Tuning a minibinder against an ADF-H domain-containing protein

A methionine at the very start of the target chain offers a flexible, oily side chain beside a helical surface of small residues and charged arginines. The target is an ADF-H domain-containing protein from Rhodophyta, and the binder is a helical minibinder of 72 residues.

Target sequence: MASGIAIADKCVEAYKALSKREYGSIILKINDDMSEVGVDKCMPPSAGDLETEWKNLVSGLPENGCRYIISDFSWKETPTVTKSKIIMILWSAEYAPVRHRTVYAASKESVATKMAVQKSIQAVELEDIAYLAIKRDVTK

Starting design: NFRELYYNILKNLYKDIDKKDKELIKIAQELMRRLEKLIENDDEDEEEEEEEEEVLEPLFKFIIRIDKRKSQ

All structures and binding changes here are computed predictions, not laboratory measurements. Each step mutates the working design, the best so far, and is judged against it.

1. Should glutamine in place of Phe2, with valine in place of Ile64, be avoided? Result: not necessarily; the pair is predicted to be neutral and is not kept. In binder helix 1, Phe2 rests against target Asp33 and Met34, whereas glutamine only grazes that loop and target Arg99. In helix 3, valine gives up Ile64's faint contact with target Ala105 and Gln122. The tie suggests that neither original side chain is essential.

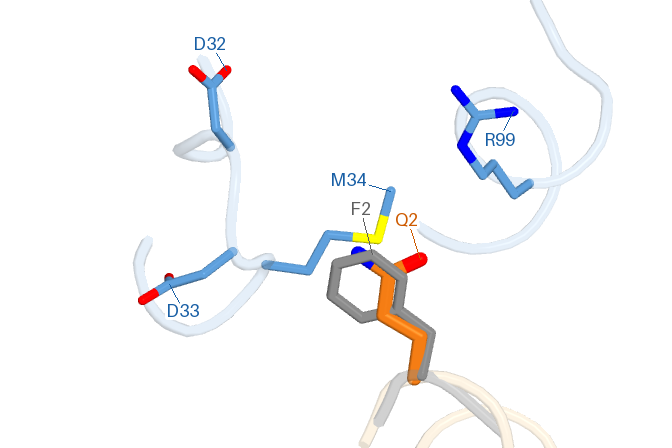
Glutamine (orange) in place of Phe2 (gray), near target Asp32, Asp33, Met34 and Arg99 (blue). Each close-up shows one of several predicted models, with close polar atoms joined by dashes; the discussion ignores those that don't recur across predictions.

2. Does tryptophan in place of Phe2 improve predicted recognition of the target? Result: no, it worsens, and Phe2 stays. The larger ring leaves target Asp33 and Met34 for Arg99, which also gains a salt bridge from binder Glu52. Tryptophan may be too bulky to settle against the loop.

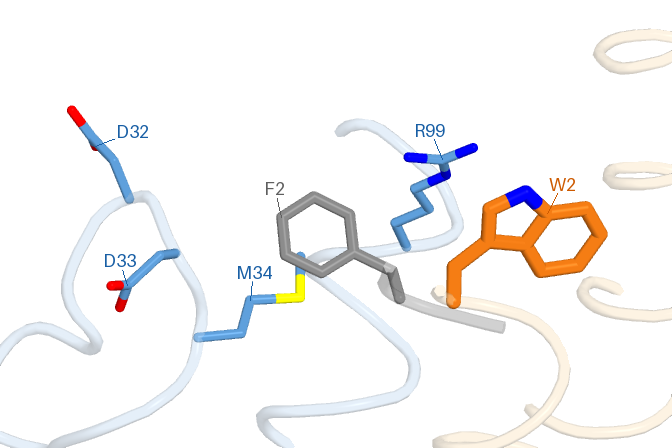
Tryptophan in place of Phe2, near target Asp33, Met34 and Arg99.

3. Is predicted binding lost with histidine in place of Phe2? Result: no, it improves, and His2 joins the working design. Histidine still lies against target Met34 and adds a hydrogen bond to the backbone of Asp33. A compact ring with polar nitrogens seems to suit this partly oily, partly polar loop.

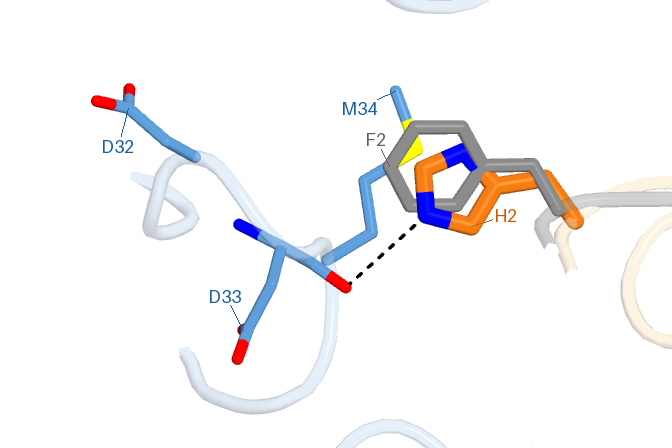
Histidine in place of Phe2, near target Asp32, Asp33 and Met34.

4. Is modelled binding impaired by tyrosine in place of Phe60 and asparagine in place of Ile64? Result: not at all; it is enhanced, and both are kept. Tyrosine retains ring contact with target Arg101 and Ala105, though not Thr102, and hydrogen-bonds to Ser92 and Gln122. Asn64, like isoleucine, only brushes the target. The new hydroxyl is a plausible cause, but neither mutation is tested alone.

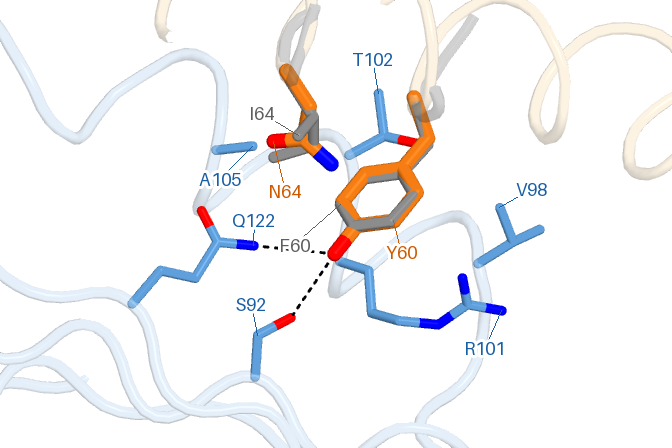
Tyrosine in place of Phe60 and asparagine in place of Ile64, near target Ser92, Arg101, Ala105 and Gln122.

5. Are glutamine in place of Lys22, glutamate in place of Asn41 and aspartate in place of Glu53 together positive, negative or null for predicted affinity? Result: null, most likely, so none is kept. Binder positions 22, in helix 2, and 41, in a loop, make no lasting target contact. The shorter Asp53 still meets target Val98, while binder Asn12 loses a hydrogen bond to the target's Met1 backbone.

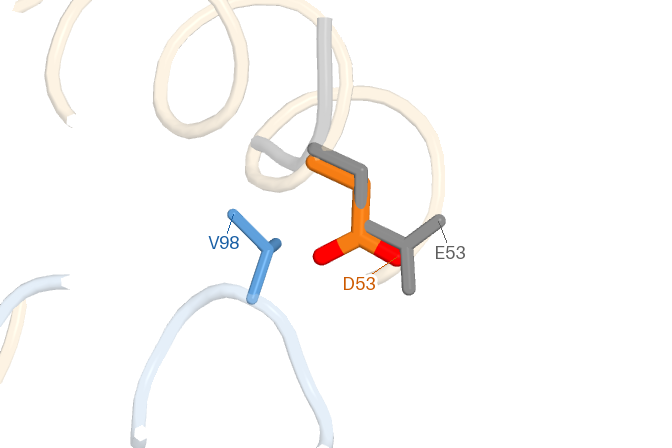
Aspartate in place of Glu53, beside target Val98.

6. Can aspartate in place of Glu53, leucine in place of Phe62 and asparagine in place of Ser71 out-bind the working design in the model? Result: yes, and all three carry forward. Asp53 keeps contact with target Val98, and the other positions, also in helix 3, stay off the interface. Binder Asp16 moves near the like-charged target Glu109. These contacts do not explain the gain.

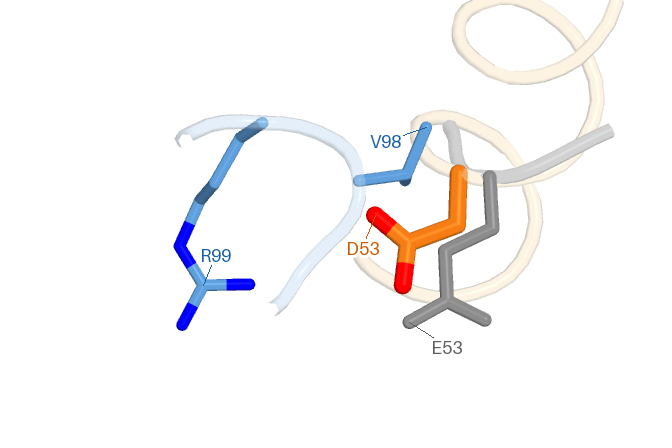
Aspartate in place of Glu53, near target Val98 and Arg99.

7. Should methionine in place of Leu5, with phenylalanine in place of Asn12, be avoided? Result: yes, predicted binding drops, and the pair is discarded. Methionine keeps leucine's contacts with target Ile5 and Met34 and adds Ser3. Phenylalanine covers target Met1 and Ala2 but loses asparagine's hydrogen bond to the Ala2 backbone, and binder Glu57 loses its salt bridge to target Arg101. Extra packing apparently fails to repay the polar losses.

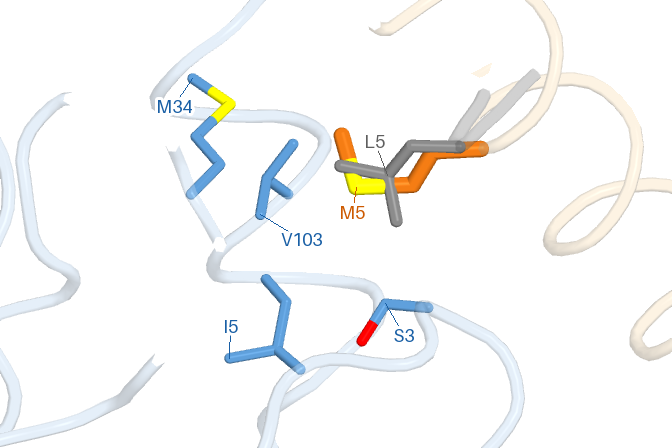
Methionine in place of Leu5, near target Ser3, Ile5 and Met34.

8. Do isoleucine in place of His2, tyrosine in place of Leu56 and phenylalanine in place of Lys70 improve predicted recognition? Result: no, it worsens greatly, and none is kept. Isoleucine loses the hydrogen bond to target Asp33. Tyr56 keeps target Val98 and Arg99 and adds a backbone hydrogen bond with Thr102. Phe70 trades a salt bridge with target Glu109 for packing around Leu90 and Ile121. The lost polar links may matter, but the blame cannot be divided.

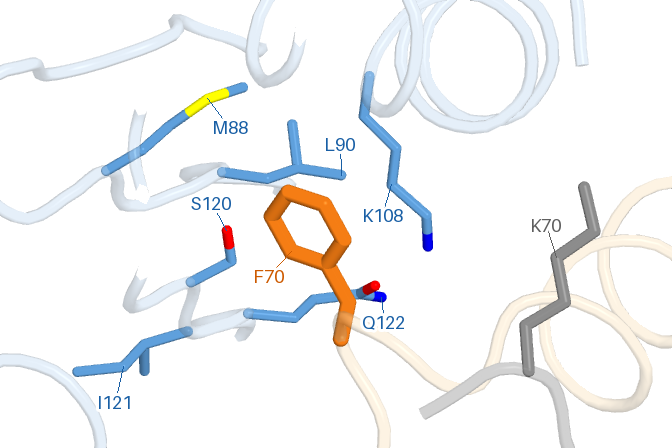
Phenylalanine in place of Lys70, near target Leu90, Lys108 and Ile121, with the old binder laid onto the new pose.

9. Is modelled binding lost with tyrosine in place of Leu5, histidine in place of Leu56 and tyrosine in place of Lys70? Result: yes, it declines, and the working design stands. Tyr5 hydrogen-bonds to the target's Met34 backbone but leaves Ile5, and His56 hydrogen-bonds to target Arg99. However, Tyr70 abandons target Glu109, and binder His2 and Asp53 lose packing. New hydrogen bonds do not guarantee a better design.

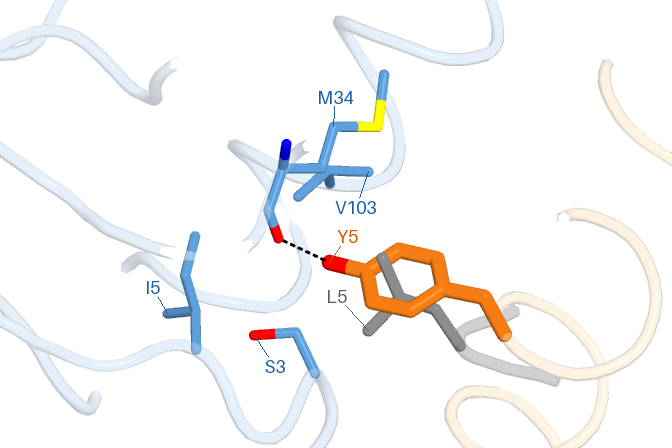
Tyrosine in place of Leu5, near target Ile5, Met34 and Val103.

10. Is predicted binding impaired by arginine in place of Lys70? Result: no, it is preserved; with no gain, Lys70 stays. Both side chains form a salt bridge with target Glu109, suggesting that positive charge matters more here than exact shape.

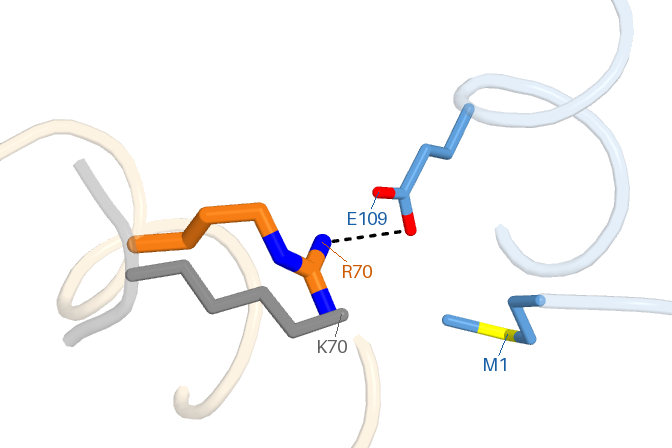
Arginine in place of Lys70, near target Met1 and Glu109.

11. Are phenylalanine in place of Leu13, tryptophan in place of Asp16 and phenylalanine in place of Leu56 positive, negative or null for computed affinity? Result: strongly negative, most likely, and all are dropped. Leu13 by now has no stable target contact, whereas Phe13 reaches target Ala106. Trp16 removes the like-charge pairing with target Glu109, and Phe56 keeps target Val98 and Arg99 while adding a backbone hydrogen bond with Thr102. The contacts leave the loss unexplained, though added bulk is a possibility.

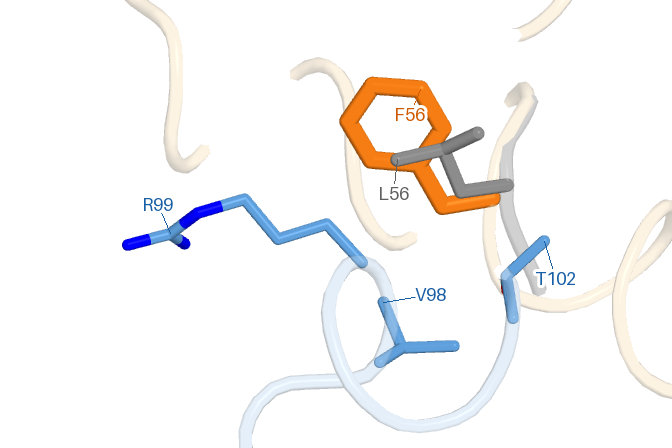
Phenylalanine in place of Leu56, near target Val98, Arg99 and Thr102.

12. Can alanine in place of Leu13, arginine in place of Glu50 and threonine in place of Glu52 be expected to out-bind the working design? Result: yes, and all three are adopted. Ala13 settles against target Met1, while positions 50 and 52 remain out of contact. Binder Asp16 gains a hydrogen bond to the target's Met1 backbone, Asp53 a salt bridge to target Arg99, and Asn64 a hydrogen bond to target Gln122. A smaller side chain and a less acidic helix 3 may together allow closer seating.

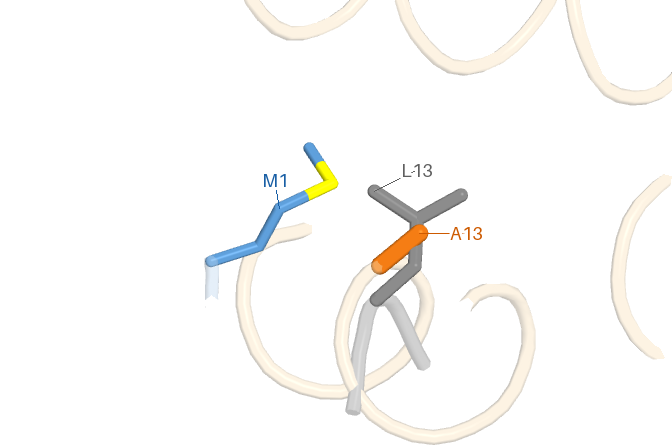
Alanine in place of Leu13, beside target Met1.

13. Should threonine in place of Val55 be avoided? Result: not necessarily; it is predicted to be neutral, and Val55 stays. Neither of these similarly shaped residues holds contact with the target. Binder Asn64 loses its hydrogen bond to target Gln122, which suggests that this bond contributes little.

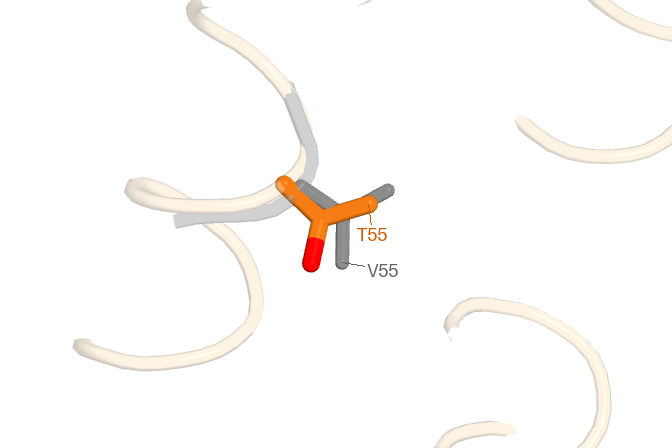
Threonine in place of Val55, with no target residue near enough to draw.

14. Do aspartate in place of Asn12, phenylalanine in place of Glu57 and threonine in place of Ile63 improve modelled recognition? Result: no, it is far worse, and none is kept. Asp12 retains the hydrogen bond to target Ala2, but Phe57 cannot form the salt bridge to target Arg101. Thr63 keeps target Ala105 while losing Met1 and Ala106, and the Asp53 salt bridge to target Arg99 breaks. Lost charge pairing and lost packing could both contribute.

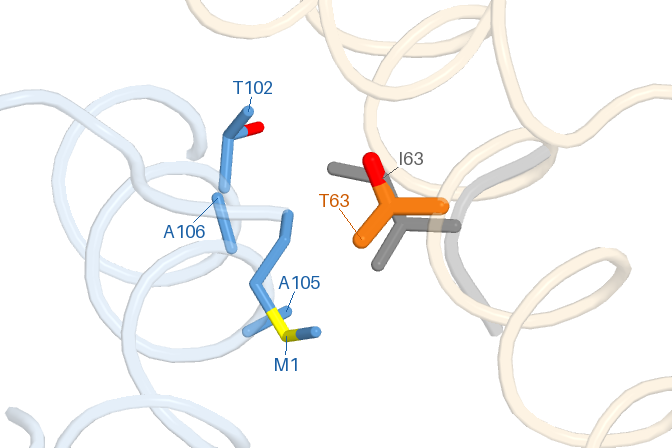
Threonine in place of Ile63, near target Met1, Ala105 and Ala106.

15. Is predicted binding lost with tryptophan in place of Ile63? Result: yes, it declines sharply, so Ile63 stays. Tryptophan touches the same target residues, Met1, Ala105 and Ala106, but binder Ala13 loses its packing on Met1 and Asp16 its hydrogen bond there. The large ring probably crowds the target's first residue away from helix 1.

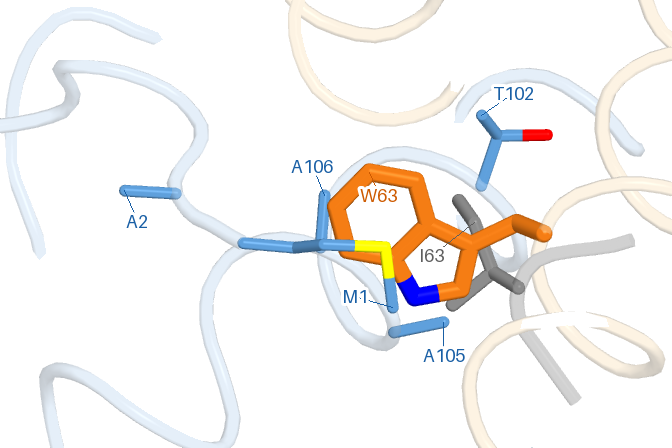
Tryptophan in place of Ile63, near target Met1, Ala105 and Ala106.

16. Is computed binding impaired by aspartate in place of Leu56? Result: yes, severely, and Leu56 stays. Leucine spans target Val98 and Arg99, whereas aspartate reaches only Val98. Binder His2 also lets go of target Asp33 and Met34, and Ala13 of target Met1. A short, charged group seems a poor match for valine and the hydrocarbon stem of arginine.

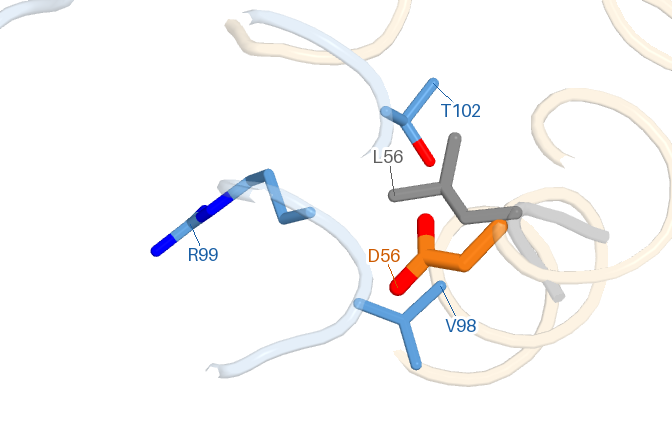
Aspartate in place of Leu56, near target Val98, Arg99 and Thr102.

17. Are glycine in place of Tyr6, tyrosine in place of Ile9 and glutamate in place of Asp53 positive, negative or null for predicted affinity? Result: strongly negative, most likely, and all are discarded. The variant cannot be placed reliably, so its contacts are unknown. Beforehand, Tyr6 skims the target, Ile9 sits against target Ser3, Val103 and Ala106, and Asp53 pairs with target Arg99. Glycine may loosen helix 1, and tyrosine may overfill isoleucine's space.

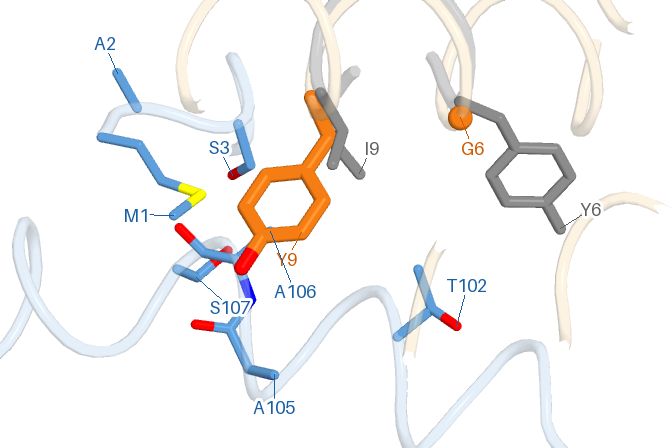
Tyrosine in place of Ile9 and glycine in place of Tyr6, laid onto the earlier pose near target Ser3, Thr102 and Ala106.

18. Can leucine in place of Ala13, tyrosine in place of Thr52 and glutamine in place of Asp53 out-bind the working design in the model? Result: no, the variant falls far short and is dropped. Leu13 loses target Met1, and position 52 stays off the interface. Uncharged Gln53 loses target Val98 and the Arg99 salt bridge, while binder His2 and Asp16 lose their hydrogen bonds. Such scattered losses suggest a shifted fit.

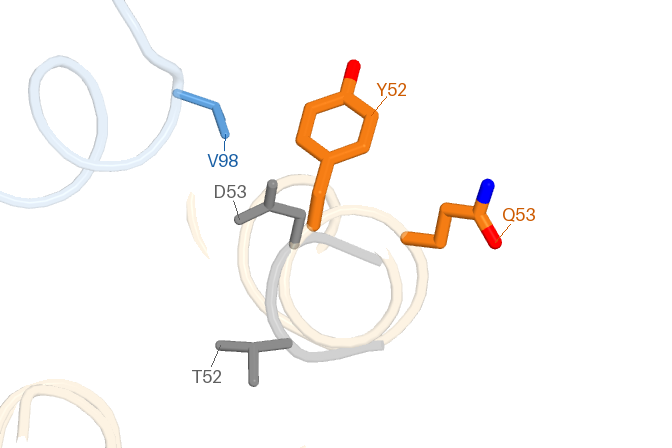
Glutamine in place of Asp53 and tyrosine in place of Thr52, with target Val98 and the old binder laid onto the new pose.

The best design is the one from step 12, carrying His2, Ala13, Arg50, Thr52, Asp53, Tyr60, Leu62, Asn64 and Asn71. It is predicted to bind far better than the starting design, with a confidently modelled interface.

Final design: NHRELYYNILKNAYKDIDKKDKELIKIAQELMRRLEKLIENDDEDEEEERETDEVLEPLYKLINRIDKRKNQ

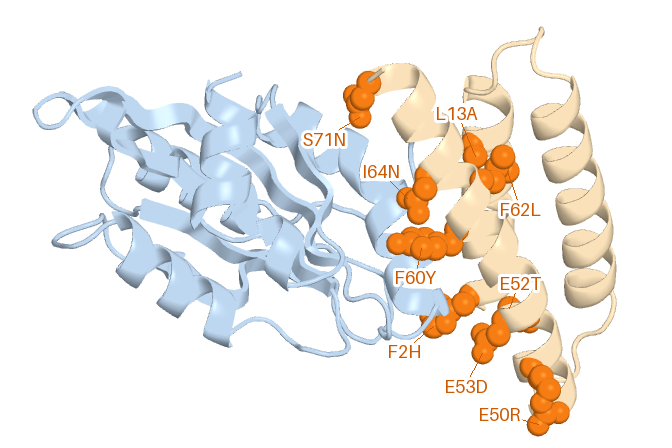
The final complex, with the target pale blue, the binder pale orange and the changed side chains as orange spheres.

Along binder helix 1, the predictions favor a compact, hydrogen-bonding histidine at position 2 for target Asp33 and Met34, followed by aliphatic Leu5 and Ile9. Asn12, a small Ala13 and Asp16 hold the start of the target chain, although these are tested only in combinations.

Along helix 3, they favor medium-sized hydrophobic residues at 56 and 63, with Leu59 against target Thr102 and Tyr60 reaching target Ser92 and Gln122. Charges line this patch: binder Asp53, Glu57, Asp67 and Lys70 pair with target Arg99, Arg101, Lys108 and Glu109, respectively, and arginine serves equally at 70. The clearest things to avoid are tryptophan at 2 or 63 and aspartate at 56. Combinations that put rings at 56, or trade salt bridges for bulk, also fare poorly in the predictions.